User: The target is a cation transporter from Thermaceae, and the sequence shown may be one domain of it. The binder is a nanobody, and residues are counted sequentially along each chain.
Target: MTPETSIRVGYLAVSGLTCADCAEEVQEALLEAEGVRMAAVFPEEGLAAVAYAPKITRRANLLLLVKAAAITHGRDYQAGWMGSRRMLGGEE
Starting nanobody: QVQLQESGGGLVQAGDSLRLSCTTSGSGSNVEVYGWFRQAPGEEREFGASILRNGNARYADSVKGRFTISRDNAKNTVYLQMNSLKAEDTAVYYCAAISYDGGASYEDLVYWGQGTQVTVSS

Predicted complex (target, then binder):
């Protein structure tokens, strides 16, 4: 297990989540990135949150994974970066 | 507001099994993803496992094959079954969750428990 000293939570605006499976498709796509530890999608709010290691996975890669999932599944959804914050166990 | 409470930690011998639980309460208890992290003395907190609402799970290499994460959505509870425990598994184990409770702040999406001590002796 590799120590993770700079895990961040990234927030994404996600639009076009109009199908029953769209939220799960986006969630699974984000989790394909090697540095992503947790991911959740909130379709009613048009939001996703991703806990990730930025030294392993960059925000641009996360956005590309959502775009690739849309192409693979024949969907129109897309994501944009809203920002990020540090995520440390036991918040200090 | 989501609150997490771990339980099930304790002192065990090498080779033993132990099951940790983490119960979610408060608004937003329909948790999208749970995680278990651990922190040994003098070490940084590290990822152990995570589980999606649909039951799909991920594991760190160091625990794969020995630990199993599971969840009971009806009870708002996530579990960590730890088998074949080693002294190196001694740590404080933390439950984490990502959930949305309708609040105005995106900071409210990530929640942590207070941790439970697991000590493995020979």
No laboratory binding results enter this discussion; every structure and every effect is computed. The starting design is the first template. What does S50G/Y100D do, with Ser50 in CDR2 and Tyr100 in CDR3?

Advisor: The S50G/Y100D mutant is predicted to destabilize the complex, so the template stays. In the template, the binder's Ser50 side chain hydrogen-bonds to the backbone of the target's Arg37, and Tyr100 lies against the target's Phe42 and Glu45. Gly50 has no side chain to make that bond. Asp100 still touches Phe42, but its negative charge sits close to that of Glu45, and this repulsion probably hurts. The two replacements come together, so their shares can't be separated.

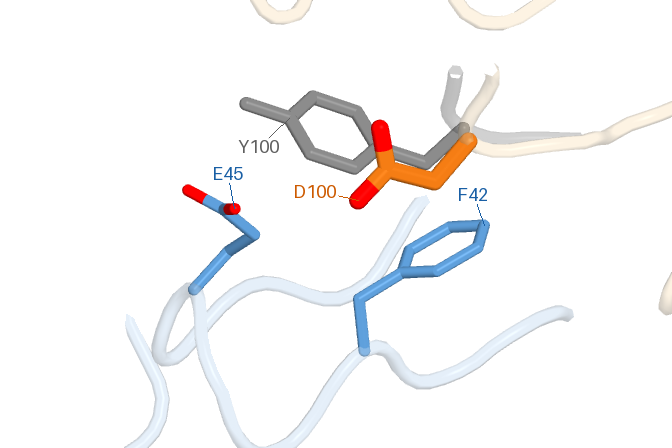
Close-up of Y100D, with the old side chain gray, the new one orange, and the target's Phe42 and Glu45 in blue. In every panel, a dashed line is a polar contact in that particular model; the text goes by what most predictions agree on, which may be fewer bonds.

User: What about L52F/S99M? Leu52 is in CDR2 and Ser99 in CDR3.

Advisor: This mutant is predicted to be neutral, and the template is kept. The binder's Leu52 sits against Gln27 and Leu31 on a target helix; Phe52 keeps Leu31 but gives up Gln27. At position 99, both serine and methionine make only slight contact with the target's Phe42. Trading one greasy side chain for another probably changes little here.

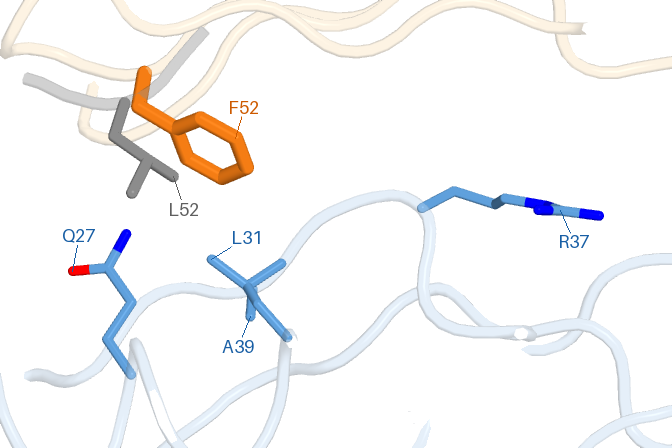
Close-up of L52F beside the target's Gln27, Leu31, Arg37 and Ala39.

User: And L52F/Y106E, which pairs the same CDR2 replacement with one at Tyr106 in CDR3?

Advisor: It is predicted to be strongly deleterious, and the template stands. The binder's Tyr106 nestles among the target's Tyr11, Leu47 and Met82. With Glu106 the model no longer places the complex reliably, so no new contacts can be read. A charged side chain probably suits that largely hydrophobic pocket badly. L52F is neutral alongside S99M, which points towards Y106E, but neither replacement is tested alone.

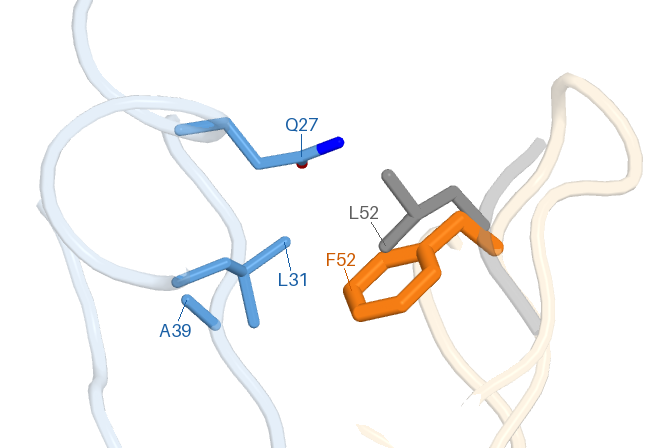
Close-up of L52F beside the target's Gln27, Leu31 and Ala39.

User: How does N56R/S99T fare? Asn56 is in CDR2, Ser99 in CDR3.

Advisor: It scores above the template and becomes the new one. The binder's Asn56 only grazes the target's Glu28, whereas Arg56 lies along it and forms a salt bridge. Thr99 makes the same slight contact with the target's Phe42 as Ser99 did. The new pairing of opposite charges is the likelier source of the gain, though the two replacements aren't separated.

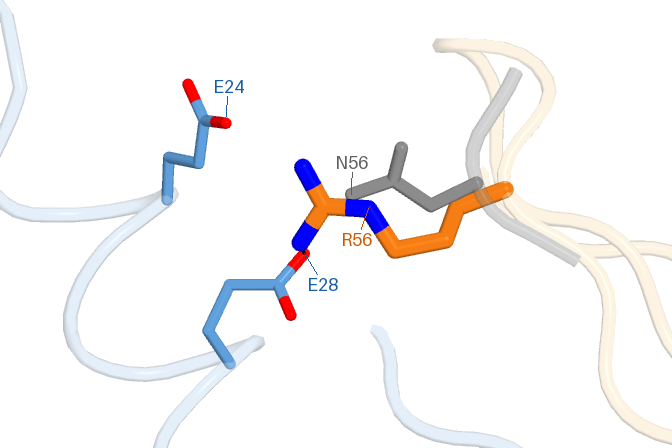
Close-up of N56R beside the target's Glu24 and Glu28.

User: Now A96Y, a single replacement in CDR3.

Advisor: A96Y is predicted to be strongly harmful, so the template carrying Arg56 and Thr99 remains. The binder's Ala96 is a small residue in light contact with the target's Met38 and Met87. With Tyr96 the predicted pose loses its reliability, and its contacts can't be interpreted. The likely problem is bulk: tyrosine is far larger than alanine, and the space here may not admit it.

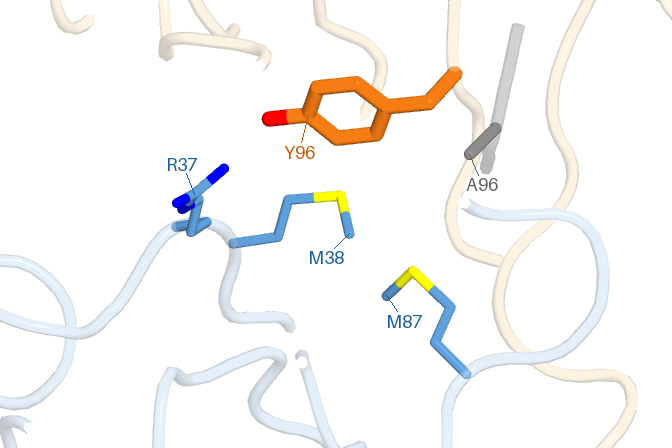
Close-up of A96Y beside the target's Arg37, Met38 and Met87.

User: What does G35V do, at Gly35 in CDR1?

Advisor: It is predicted to destabilize the complex severely, and the template is unchanged. The binder's Gly35 lies near the target's Met38 with only marginal contact. Once valine is there, the model gives no dependable placement of the binder. Valine adds a side chain where glycine has none, so crowding is a reasonable inference.

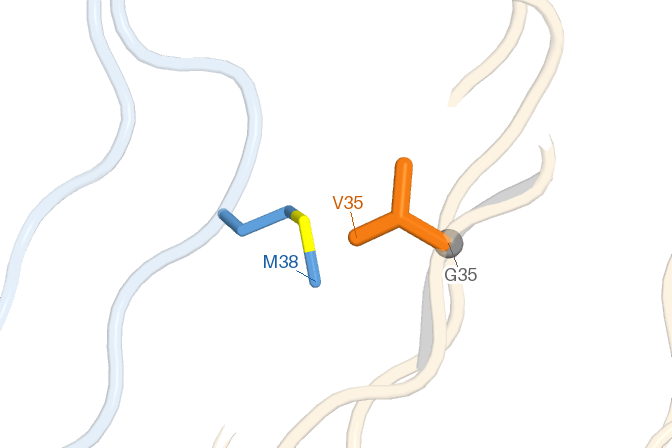
Close-up of G35V, with the mutant laid onto the earlier design's pose, near the target's Met38.

User: And L52R/N54K, two CDR2 replacements that each add a positive charge?

Advisor: The pair is predicted to be harmless but no improvement, so the template stays. The binder's Arg52 hydrogen-bonds to the target's Gln27 and forms a salt bridge with Glu28, giving up Leu52's contact with Leu31. Lys54 forms a salt bridge with Glu24, which Asn54 only brushed. These contacts look favorable, yet the score doesn't rise. One possible reason is that the template's Arg56 already pairs with Glu28, so a second positive charge there adds little.

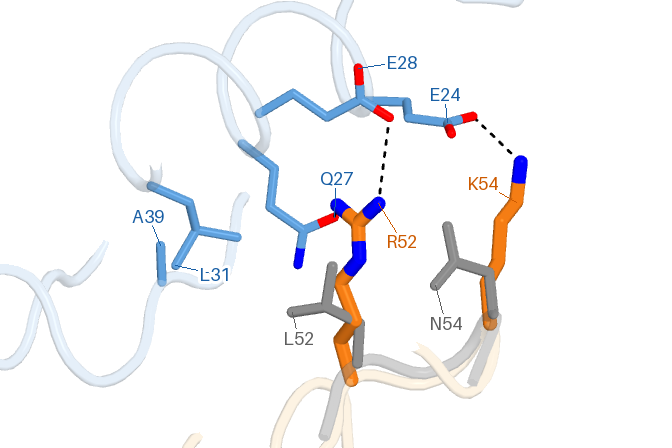
Close-up of L52R and N54K beside the target's Glu24, Gln27, Glu28, Leu31 and Ala39.

User: What happens with Y34F/Y100L, in CDR1 and CDR3?

Advisor: This mutant is inferior by the score, and the template is retained. The binder's residue 34 makes the same faint contact with the target's Met38 as tyrosine or phenylalanine. Leu100 still reaches the target's Phe42 and Glu45, as Tyr100 did. The listed contacts therefore don't explain the loss. Leucine does lack tyrosine's aromatic ring and hydroxyl, which may matter beside Phe42 and Glu45, but Y34F could also contribute.

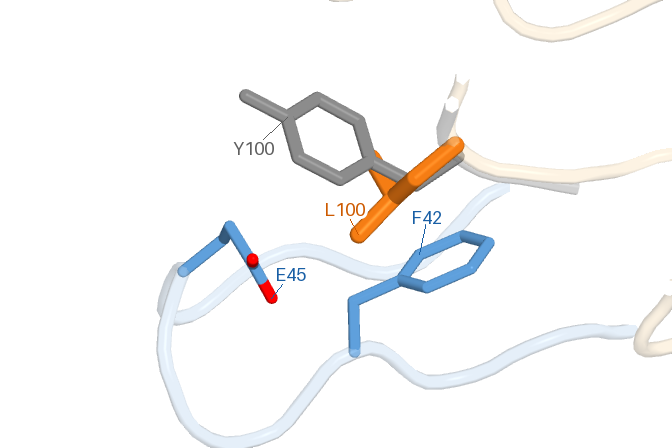
Close-up of Y100L beside the target's Phe42 and Glu45.

User: How about R58K/E107R? Arg58 is in CDR2 and Glu107 in CDR3.

Advisor: It is predicted to be beneficial, and the mutant becomes the template. The binder's Arg58 side chain hydrogen-bonds to the backbone of the target's Leu31 and Val36; Lys58 keeps both bonds and adds one to the backbone of Ala33. At position 107, the binder's own backbone keeps its bond to Arg85 but loses one to Tyr11, while the new arginine side chain forms a salt bridge with the target's Glu92. Either the extra hydrogen bond or the reversed charge could help, and this pair can't tell them apart.

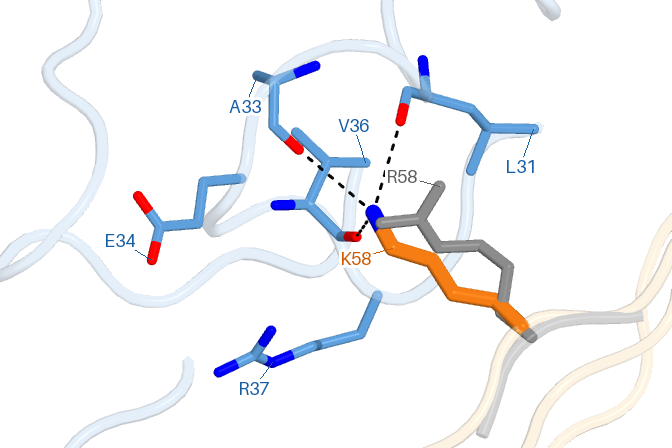
Close-up of R58K beside the target's Leu31, Ala33, Glu34, Val36 and Arg37.

User: Does Y106W, in CDR3, change anything?

Advisor: It is predicted to be neutral, so the template with Lys58 and Arg107 stays. The binder's Tyr106 touches the target's Tyr11 and Met82, and its backbone hydrogen-bonds to Tyr11. Trp106 drops that bond but adds contact with Leu47. Elsewhere, a hydrogen bond from the binder's Glu32 to the target's Gln27 disappears. Both side chains are large and aromatic, which probably explains why either is accepted.

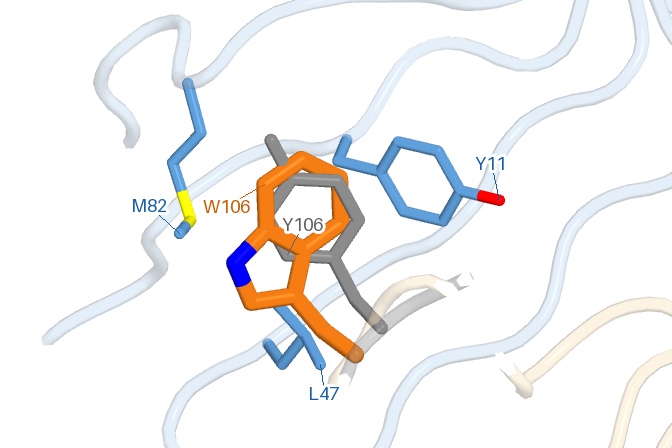
Close-up of Y106W beside the target's Tyr11, Leu47 and Met82.

User: What does L52N do, as a lone replacement in CDR2?

Advisor: L52N is predicted to stabilize the complex, and it becomes the template. The binder's Leu52 rests on the target's Gln27 and Leu31. Asn52 gives up Leu31, but its side chain hydrogen-bonds to Gln27 and to the backbone of Ala39. Glu32's bond to Gln27 is lost, yet the balance is still favorable. A small polar side chain that serves both partners is the probable advantage: neither Phe52 nor Arg52 shows the Ala39 bond in its own mutant. Because nothing else changes, the gain belongs to this replacement.

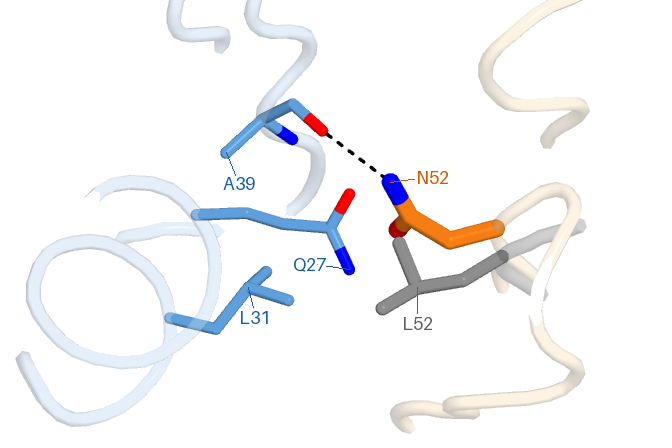
Close-up of L52N beside the target's Gln27, Leu31 and Ala39.

User: And R107Y, in CDR3?

Advisor: R107Y scores level with the template, which is kept. The backbone of the binder's residue 107 hydrogen-bonds to the target's Arg85 with either side chain, and Tyr107 also rests against Arg85. Since the backbone bond survives, the position probably doesn't depend on arginine's positive charge.

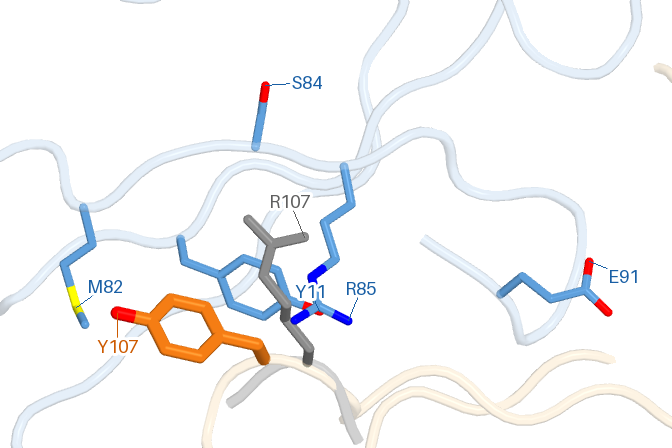
Close-up of R107Y beside the target's Tyr11, Met82, Ser84, Arg85 and Glu91.

User: What about I98T/Y106L, both in CDR3?

Advisor: The mutant is predicted to be harmful, and the template stands. The binder's Ile98 covers the target's Met38, Ala40 and Phe42; Thr98 loses Met38. Leu106 keeps Tyr11 and Leu47 but loses Met82, although its backbone gains a hydrogen bond to Tyr11. The binder's Leu109 also loses contact with Leu47. Less hydrophobic coverage is the likely cause, with the blame undivided between the two replacements.

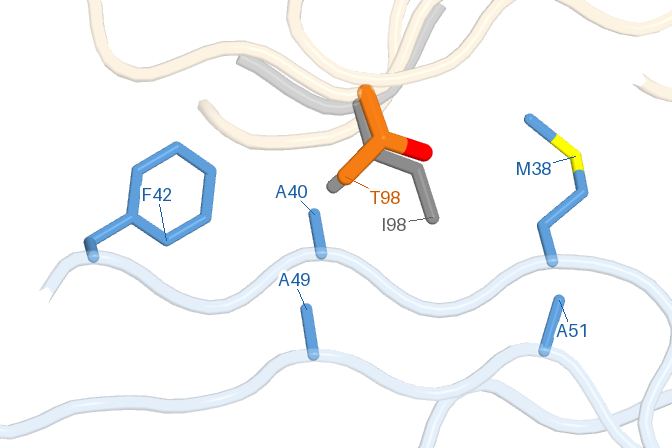
Close-up of I98T beside the target's Met38, Ala40, Phe42, Ala49 and Ala51.

User: How does K58W/R107E turn out, with one replacement in CDR2 and one in CDR3?

Advisor: It is predicted to be strongly deleterious, so the template remains. The binder's Lys58 side chain makes three hydrogen bonds, to the backbone of the target's Leu31, Ala33 and Val36. Trp58 makes none of them and only leans on Leu31. Glu107 no longer shows the backbone bond to Arg85, and Asn52 loses its bond to the backbone of Ala39. The loss of so many polar contacts probably accounts for much of the damage, but the two replacements aren't isolated.

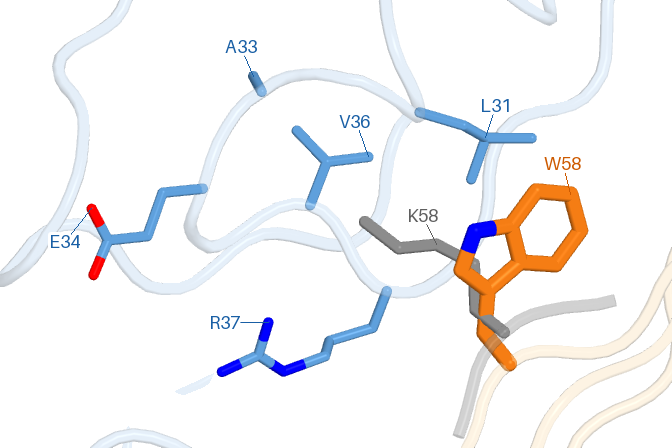
Close-up of K58W beside the target's Leu31, Ala33, Glu34, Val36 and Arg37.

User: What does Y106W do now that the template carries Asn52?

Advisor: It is again predicted to be neutral, and the template doesn't change. Both the binder's Tyr106 and Trp106 touch the target's Tyr11, Leu47 and Met82. With the same partners and a large aromatic ring in each case, similar scores are unsurprising.

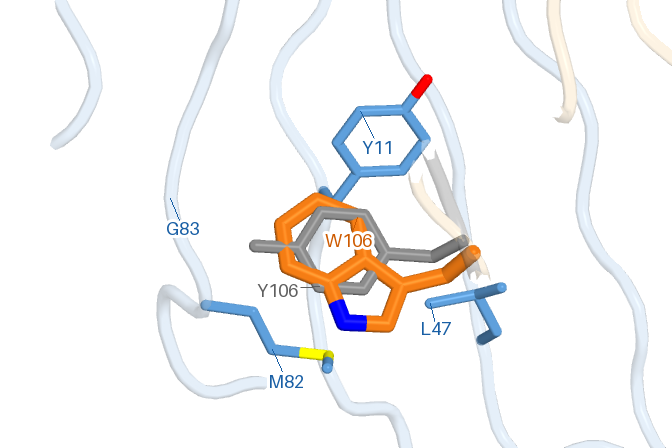
Close-up of Y106W beside the target's Tyr11, Leu47, Met82 and Gly83.

User: And S50T/V110L, in CDR2 and CDR3?

Advisor: This mutant scores below the template, which is retained. The binder's Ser50 side chain hydrogen-bonds to the backbone of the target's Arg37; Thr50 touches Arg37 without that bond. Leu110 keeps Val110's contact with Met87 but loses Val9. Asn52's bond to the backbone of Ala39 also goes. The added bulk of both side chains may disturb a close fit, though which one matters more is unknown.

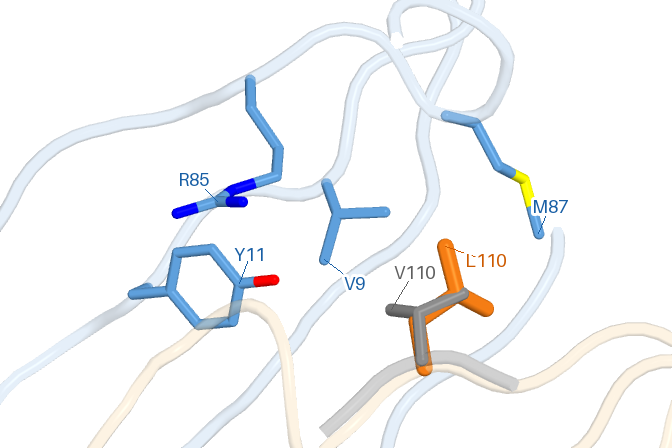
Close-up of V110L beside the target's Val9, Tyr11, Arg85 and Met87.

User: What does G35N do, back at Gly35 in CDR1?

Advisor: G35N is predicted to be severely harmful, and the template is kept. The binder's Gly35 has only marginal contact with the target's Met38, and with Asn35 the model can't settle on a trustworthy pose. Hydrophobic valine and polar asparagine both fail in prediction here, so size is a likelier explanation than polarity.

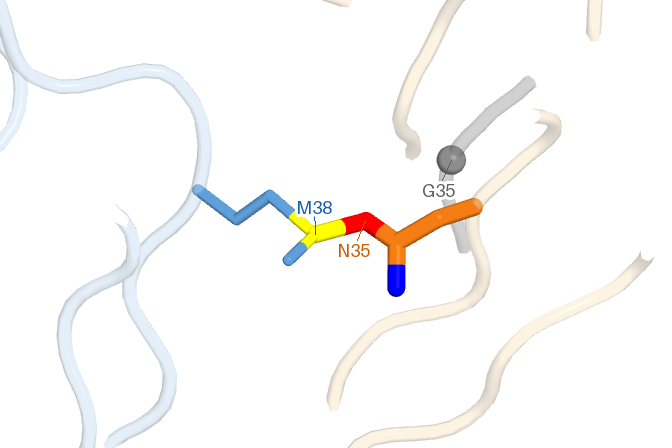
Close-up of G35N near the target's Met38.

User: Which design is the overall best, and how does it compare with the start?

Advisor: The best is the template created by L52N, which combines N56R, S99T, R58K, E107R and L52N. It is predicted to be far superior to the starting design, with a confidently modelled interface.
Final nanobody: QVQLQESGGGLVQAGDSLRLSCTTSGSGSNVEVYGWFRQAPGEEREFGASINRNGRAKYADSVKGRFTISRDNAKNTVYLQMNSLKAEDTAVYYCAAITYDGGASYRDLVYWGQGTQVTVSS

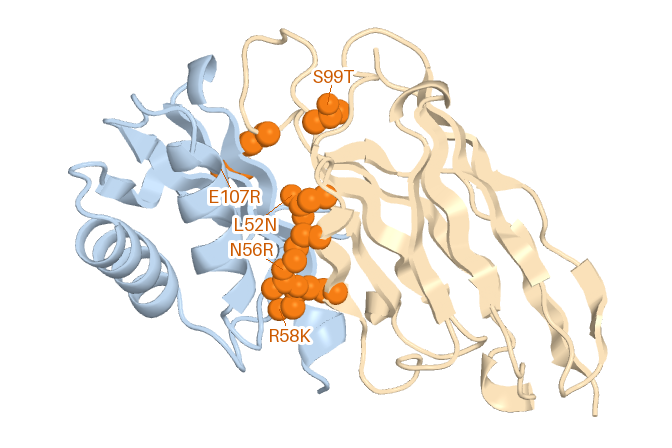
The whole final complex, with the target pale blue, the binder pale orange, and the side chains that differ from the start shown as orange spheres.

User: So what does this target want from a binder?

Advisor: The predictions favor polar and positively charged side chains in CDR2, facing the target's helix and the loop after it. Asn52 is the clearest case, bonding to Gln27 and the backbone of Ala39. Arg56 suits acidic Glu28, and Lys58 suits the exposed backbone of Leu31, Ala33 and Val36, though each arrived with a second replacement. Extra positive charge at positions 52 and 54 brings no predicted gain. Ser50 is best left alone, since both mutants that change it score worse, each with a partner edit.

CDR3 needs hydrophobic and aromatic cover. Position 106 accepts tyrosine or tryptophan against the target's Tyr11, Leu47 and Met82; leucine and glutamate appear only in losing pairs. Tyr100 is favored beside Phe42 and Glu45, where an added acid risks repulsion. Ile98 and Val110 also look worth keeping, with the same doubt about paired edits. Position 107 tolerates arginine or tyrosine.

Above all, avoid bulk at Gly35 and Ala96. Each replacement tried there is tested alone, and each is predicted to be severely harmful.